Stepwise mutation of an antibody Fv modelled against a FLYWCH-type domain

The starting design was an antibody Fv that gripped a protruding turn of its target, a FLYWCH-type domain-containing protein from butterflies (Papilionoidea). All structures and binding outcomes described here were computed, and none was measured.

Target sequence: MFSDKIQFLPTLGGKTIVMYQNYTFSYVNGKRCLRCSRKLTMKCDARLTLDAQGNIVSALTKHNHPPPKFHRTSEGLYIKLQ

Starting design: VH: QVQLVQSGAEVKKPGSSVKVSCKASGYLITYSPIHWVRQAPGQGLEWIGYIDLEDGEAEYNQKFKDKATITADESTNTAYMELSSLRSEDTAVYYCARIYIRYQYWGQGTLVTVSS VL: DIQMTQSPSTLSASVGDRVTITCSASSSVQYLHWYQQKPGKAPKLLIYTRTKLGSGVPARFSGSGSGTEFTLTISSLQPDDFATYYCHQYWGEDQTFGQGTKVEVK

A model of the two together, with the target as the first chain:
Amino acid sequence: MFSDKIQFLPTLGGKTIVMYQNYTFSYVNGKRCLRCSRKLTMKCDARLTLDAQGNIVSALTKHNHPPPKFHRTSEGLYIKLQ
Amino acid sequence: QVQLVQSGAEVKKPGSSVKVSCKASGYLITYSPIHWVRQAPGQGLEWIGYIDLEDGEAEYNQKFKDKATITADESTNTAYMELSSLRSEDTAVYYCARIYIRYQYWGQGTLVTVSS
Amino acid sequence: DIQMTQSPSTLSASVGDRVTITCSASSSVQYLHWYQQKPGKAPKLLIYTRTKLGSGVPARFSGSGSGTEFTLTISSLQPDDFATYYCHQYWGEDQTFGQGTKVEVK
Repeated sequence: MFSDKIQFLPTLGGKTIVMYQNYTFSYVNGKRCLRCSRKLTMKCDARLTLDAQGNIVSALTKHNHPPPKFHRTSEGLYIKLQ
Repeated sequence: QVQLVQSGAEVKKPGSSVKVSCKASGYLITYSPIHWVRQAPGQGLEWIGYIDLEDGEAEYNQKFKDKATITADESTNTAYMELSSLRSEDTAVYYCARIYIRYQYWGQGTLVTVSS
Repeated sequence: DIQMTQSPSTLSASVGDRVTITCSASSSVQYLHWYQQKPGKAPKLLIYTRTKLGSGVPARFSGSGSGTEFTLTISSLQPDDFATYYCHQYWGEDQTFGQGTKVEVK
């Protein structure tokens, strides 16, 4: 139930990523299209498309790897673990 | 020692292109995004975009997606930004930056002047 | 696109003055940063995440605000503080700077 909520995560690297179902997604080619952060390293084809309000319009959530690990700083920013 | 050193000033004619380099030392560019920011004379800062080599993708401010192309070369630890179809309003100082929020490193800036 | 509007555009002040600069966002912004820039130099981070001081930043600088309204305060202006100040946000896919506030000698 709670894992179905989309979250916008600011990172220490000065960009925002999206978390959905414990997996992360990076923006591609403009606003509302996102692909799995592991697309290049793991050949993962998972992706999301959002509407202008940030709601999911389409989702392909079959991942070929376990969820990545992140740490949230006391300032509310996220850093990548392994 | 983290340092970003940019290529020198360029004078270009309208319609041409320019490629600005940003060589990093003291860290690997594969470990955090490199951002590009411009500042026209007497004007404020504008975010152009970034490249994140973990994703292999560049992301752009919509204003610049048809103007700028951001790339990187891991073997030389260098990021690049190419500006196409230059116009006089593209005259600006262009900065590269490693935005690690608590510790930021900026290049010295590259002046690109577009005049006929 | 989230627009960031700073006020005032220019501010004349003397050493020792309390200086306040505001930044208004066109929609709610969760993470806002402040930069200082001097002529001919790259910007320098002052405040990150609304309220946190950047590395090596003097305690006379402070940030506050949330939602759409944010404030940078310099409690006692020093000669080194005559510069231009920018707010910046990068929440979501949008990244925008305010248009800048120049703080100059009265």

Heavy- and light-chain residues carry the prefixes H: and L:, and target residues carry none. Numbering is sequential along each chain and follows no antibody scheme.

The target's L12–G13 turn and adjoining G14 lay against H:P33, H:H35, CDR-H3 and CDR-L3. CDR-H2 formed salt bridges with K15, R35 and K80, while the light chain reached F8, P10, Y27 and the E75–L77 stretch. Each step mutated the best design so far, termed the reference.

Step 1 introduced L:W91T in CDR-L3, where the tryptophan had packed against F8. The variant was predicted to underperform the reference, which was kept. It could not be placed reliably on the target, probably because threonine is too small to replace an indole against the phenyl ring.

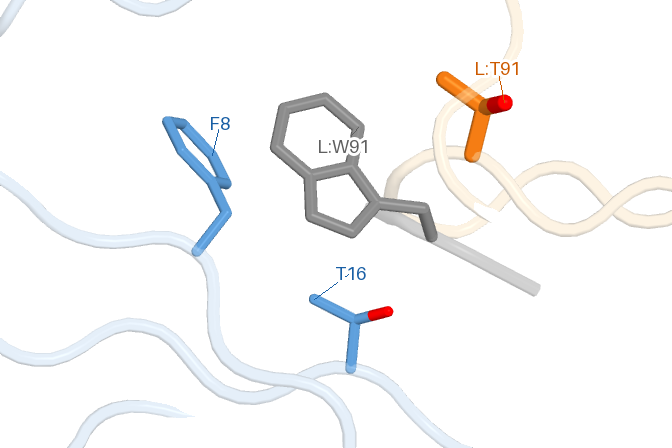
L:W91T near F8 and T16, with the old side chain in gray, the new one in orange and target residues in blue. Dashes in these pictures mark polar contacts in a single prediction; some don't hold up in repeat predictions, and the text doesn't count them.

Step 2 made H:E59M in CDR-H2, replacing a glutamate that hydrogen-bonded to the N29 backbone. Predicted target engagement improved, and the variant became the reference. Methionine packed along Y27, V28 and N29, and the backbones of H:A58 and H:Y60 gained hydrogen bonds to N29. L:Y31 also bonded to the E75 backbone, while H:E57 stopped packing on R35. A flexible nonpolar chain seemed to suit the Y27–V28 surface better than a carboxylate.

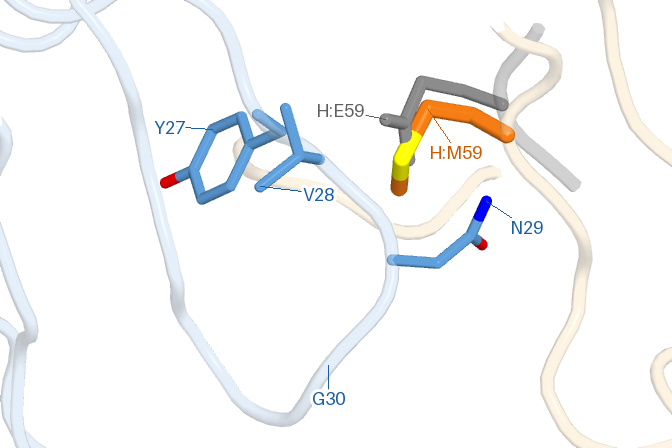
H:E59M beside Y27, V28, N29 and G30.

Step 3 tested H:D52N, at a CDR-H2 aspartate that formed a salt bridge with K15. Predicted binding was severely impaired, and the mutation was dropped. No dependable complex emerged. Asparagine is nearly the same shape as aspartate but neutral, which suggests that K15 needed the charge itself.

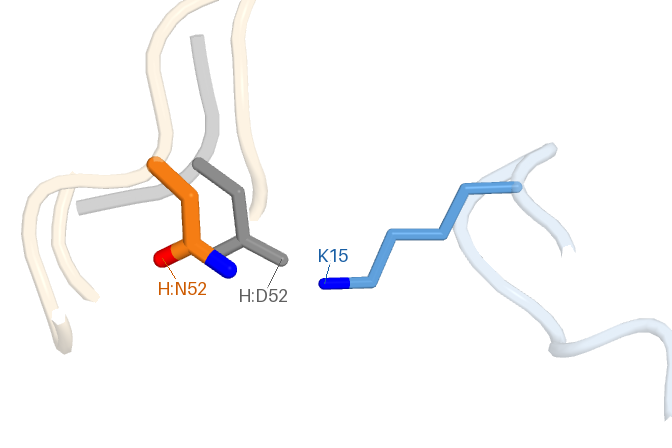
H:D52N near K15, with the variant laid onto the earlier design's pose.

Step 4 made L:G92Y in CDR-L3, where the glycine backbone had hydrogen-bonded to T16 in the starting complex. The variant was expected to bind far less avidly than the reference and was discarded. Its position on the target was uncertain. Tyrosine may have crowded the interface or denied the loop a conformation available to glycine.

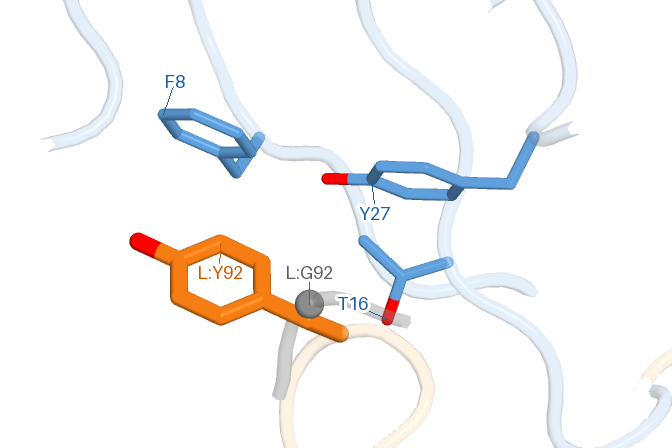
L:G92Y beside F8, T16 and Y27.

Step 5 introduced H:I99L in CDR-H3, where isoleucine only grazed L12, G13 and G14. The model suggested that recognition was essentially unaffected, so the reference stood. Leucine brushed the same residues, and with so little contact the branching of the side chain apparently mattered little in this background.

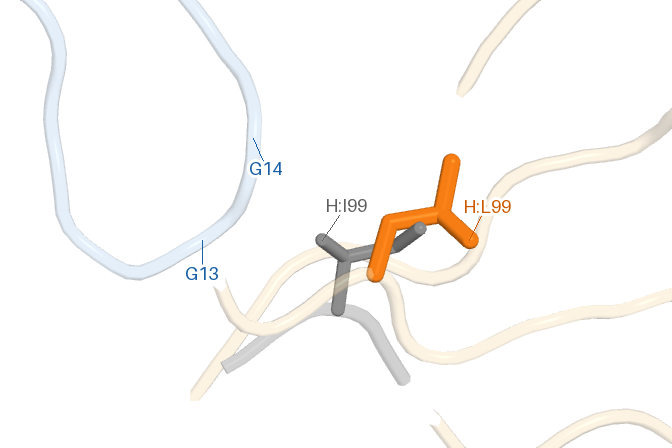
H:I99L next to G13 and G14.

Step 6 made H:G56P, at a CDR-H2 glycine in marginal contact with R35 and L40. Predicted binding improved over the reference, and the mutation was carried forward. Proline packed against R35, K39 and L40, although H:D55 lost its backbone hydrogen bond to R35. The ring probably supplied nonpolar surface and may also have stiffened the loop.

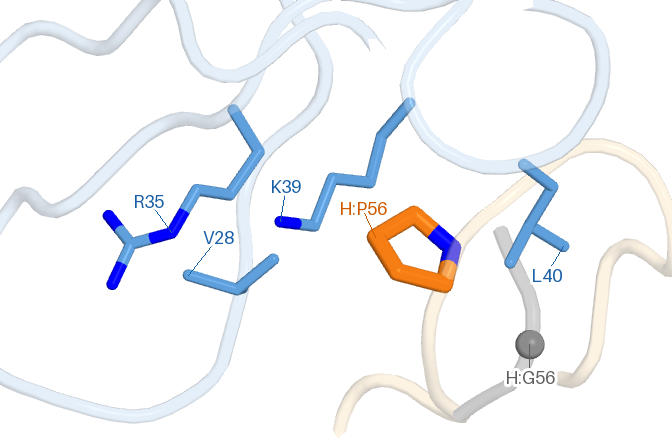
H:G56P with V28, R35, K39 and L40.

Step 7 combined H:I34T/L:Q30S, in CDR-H1 and CDR-L1, where neither residue touched the target consistently. In the prediction the pair roughly matched the reference, and it was not retained. Both replacements also stayed clear of the target. A backbone hydrogen bond appeared between H:I99 and G14 without evident net benefit.

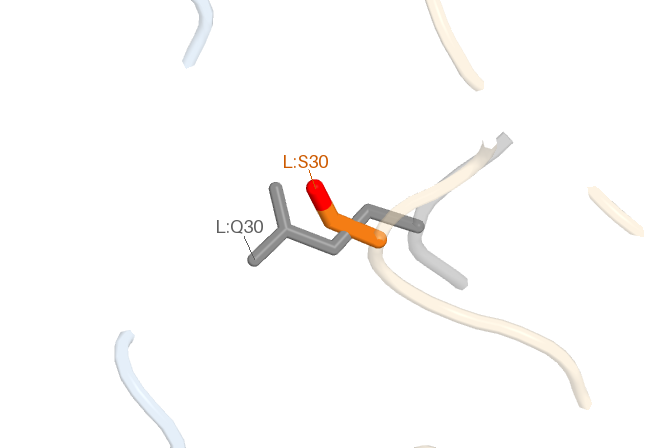
L:Q30S, with no target residue close enough to be drawn.

Step 8 combined H:R102P/L:K52S, in CDR-H3 and CDR-L2. Neither residue made lasting contact in the reference, although the lysine had initially packed on E75. Computed engagement rose, and both mutations were adopted. Proline stayed off the target, and serine only skimmed E75. L:Y48 now packed on E75 and the H:I99–G14 backbone bond formed, while H:Y60 lost its packing on N29 and L:Y31 its bond to E75. A stiffer CDR-H3 or less positive charge facing a basic target might explain the gain, but neither mutation was tested alone.

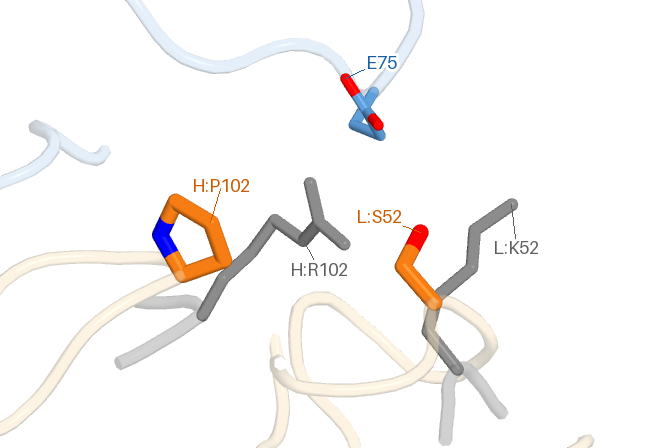
L:K52S and H:R102P, shown with E75.

Step 9 made L:Y90L in CDR-L3. The tyrosine packed on P10, G14 and K15, hydrogen-bonded to the T11 backbone and bonded to T16 through its own backbone. Binding was computed to improve, making this variant the reference. Leucine kept only the G14 packing and the T16 bond, so the contacts did not explain the gain. A smaller side chain may have let the target's turn settle more comfortably.

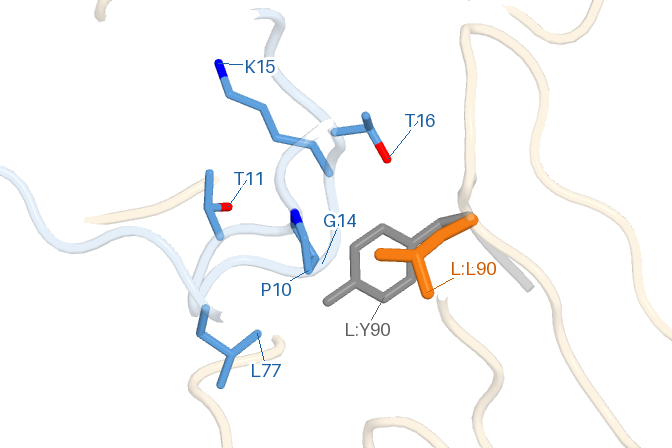
L:Y90L among P10, T11, G14, K15, T16 and L77.

Step 10 tested H:I99S, at an isoleucine that by now packed on G13. The variant was predicted to bind much less avidly than the reference and was set aside. It gave no trustworthy binding mode. A small polar side chain probably left a gap against the turn or weakened the support of CDR-H3.

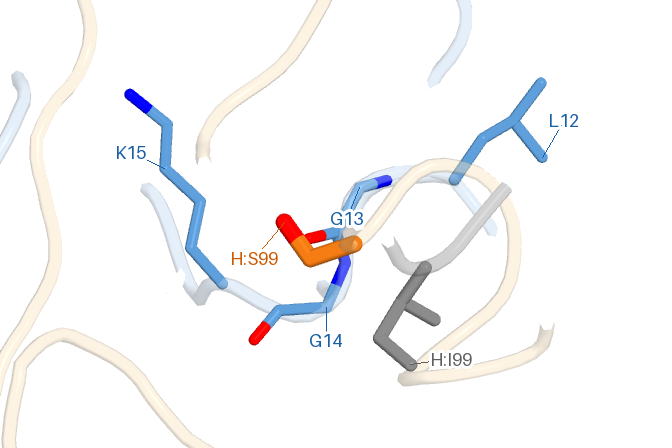
H:I99S near L12, G13, G14 and K15, with the variant laid onto the earlier design's pose.

Step 11 repeated H:I99L, this time with isoleucine resting on G13. Modelling indicated that the mutation strongly hindered recognition, and isoleucine was kept. Leucine again made only glancing contact with L12, G13 and G14. The exchange that was neutral in step 5 now removed real packing, suggesting that isoleucine's shape mattered once the interface had closed around it.

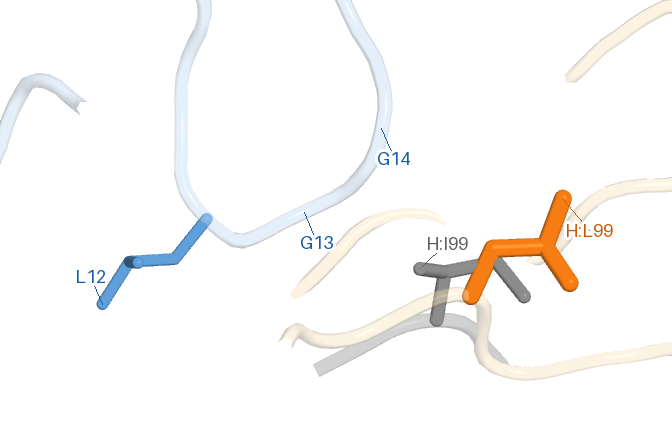
H:I99L beside L12, G13 and G14.

Step 12 introduced L:E93L in CDR-L3, where glutamate packed on Y27 and R32 and hydrogen-bonded to the R32 backbone. Predicted binding deteriorated sharply, leaving the reference in place. Leucine packed on Y27 and K31 but could not make that bond. H:E57 also lost hold of N29, and H:P56 shifted from K39 to R35. This basic loop appeared to favor a hydrogen-bonding, acidic partner.

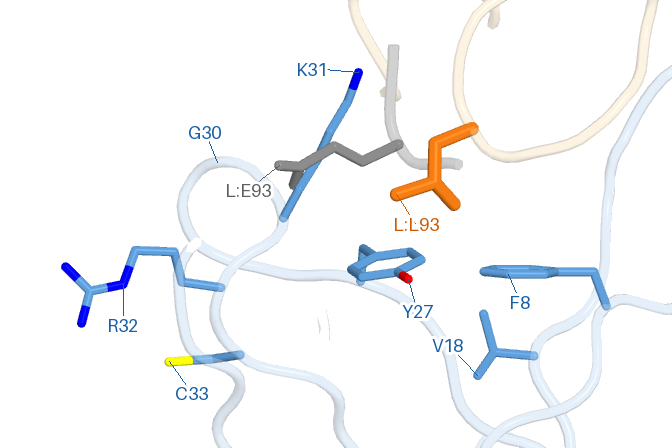
L:E93L with nearby target residues including Y27, K31 and R32.

Step 13 made H:M59S, at the methionine lying along Y27, V28 and N29. The variant was computed to fall far short of the reference and was not taken further. No well-defined complex was obtained. Serine presumably could not span this surface, which agreed with the preference for a long nonpolar chain in step 2.

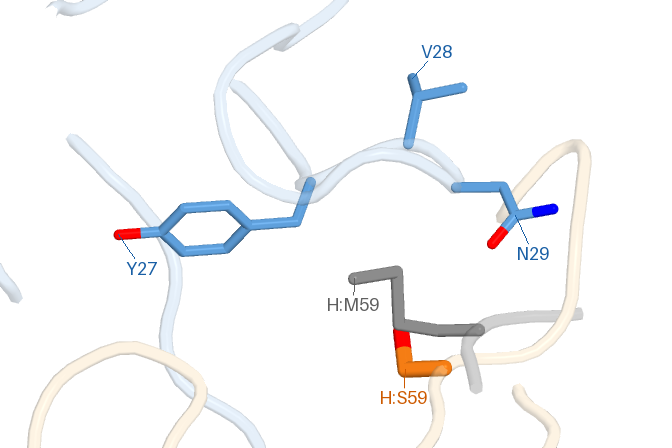
H:M59S facing Y27, V28 and N29.

Step 14 tested L:G92P, at a glycine that now only brushed T16 and Y27. Predicted engagement was greatly reduced, and glycine was retained. Proline made no stable contact. L:D94 gained a salt bridge with K31, but H:P56 lost its packing on K39, and H:E57 its packing on V28 and N29. Restricting the CDR-L3 backbone may have shifted the whole Fv.

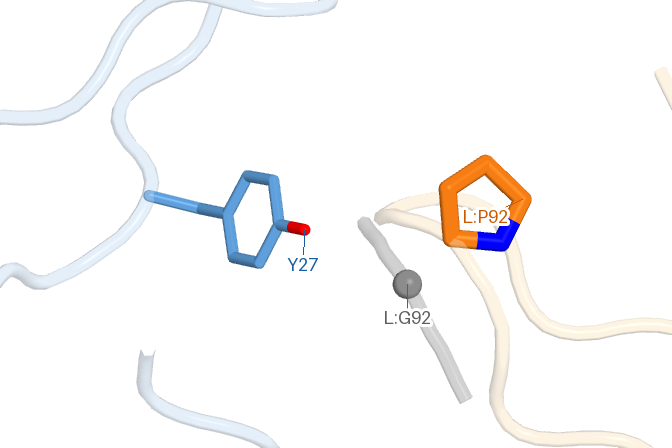
L:G92P near Y27.

Step 15 combined H:Y31D/L:G92F, changing a CDR-H1 tyrosine without persistent target contact and the same lightly engaged glycine. Predicted binding was impaired relative to the reference, and the pair was rejected. Aspartate stayed off the target, whereas phenylalanine packed on F8, T16 and Y27 and made a backbone hydrogen bond to T16. However, H:P56 lost K39, and H:E57 lost its V28 packing and N29 hydrogen bond. As in step 14, replacing glycine may have unseated CDR-H2, although the effect of H:Y31D could not be separated.

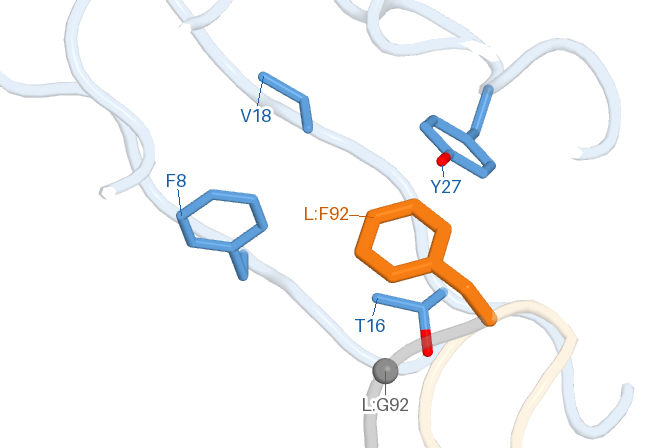
L:G92F with F8, T16, V18 and Y27, the old binder being laid onto the new pose.

The best design overall came from step 9 and carried H:G56P/H:E59M/H:R102P/L:K52S/L:Y90L. It was predicted to bind far better than the starting design, with a confidently modelled interface.

Final design: VH: QVQLVQSGAEVKKPGSSVKVSCKASGYLITYSPIHWVRQAPGQGLEWIGYIDLEDPEAMYNQKFKDKATITADESTNTAYMELSSLRSEDTAVYYCARIYIPYQYWGQGTLVTVSS VL: DIQMTQSPSTLSASVGDRVTITCSASSSVQYLHWYQQKPGKAPKLLIYTRTSLGSGVPARFSGSGSGTEFTLTISSLQPDDFATYYCHQLWGEDQTFGQGTKVEVK

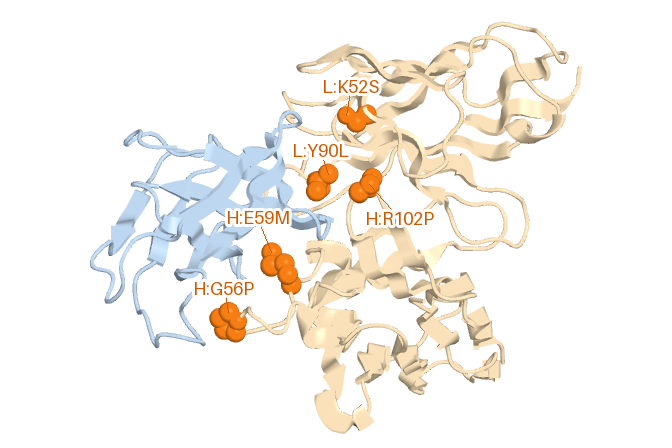
The whole final complex, with the target in pale blue, the binder in pale orange and side chains that differ from the start as orange spheres.

Taken together, the predictions favored a close nonpolar fit around the target's L12–G14 segment, with isoleucine at H:99 and leucine rather than tyrosine at L:90. H:H35, H:I101 and L:Q95 hydrogen-bonded to the backbone there, though they were never varied. On the flanks, the models favored a large aromatic at L:91 against F8, a long nonpolar chain at H:59 along Y27–N29, and proline at H:56 near V28 and K39. Acidic residues were preferred at H:52, opposite K15, and at L:93, beside R32. H:R102P/L:K52S was supported only as a pair.

The predictions argued against neutralizing those acids, putting small polar residues at L:91, H:59 or H:99, and replacing the glycine at L:92. They also cautioned that added local contacts could come at a cost elsewhere, and that a mutation tolerated early could become harmful as the interface changed.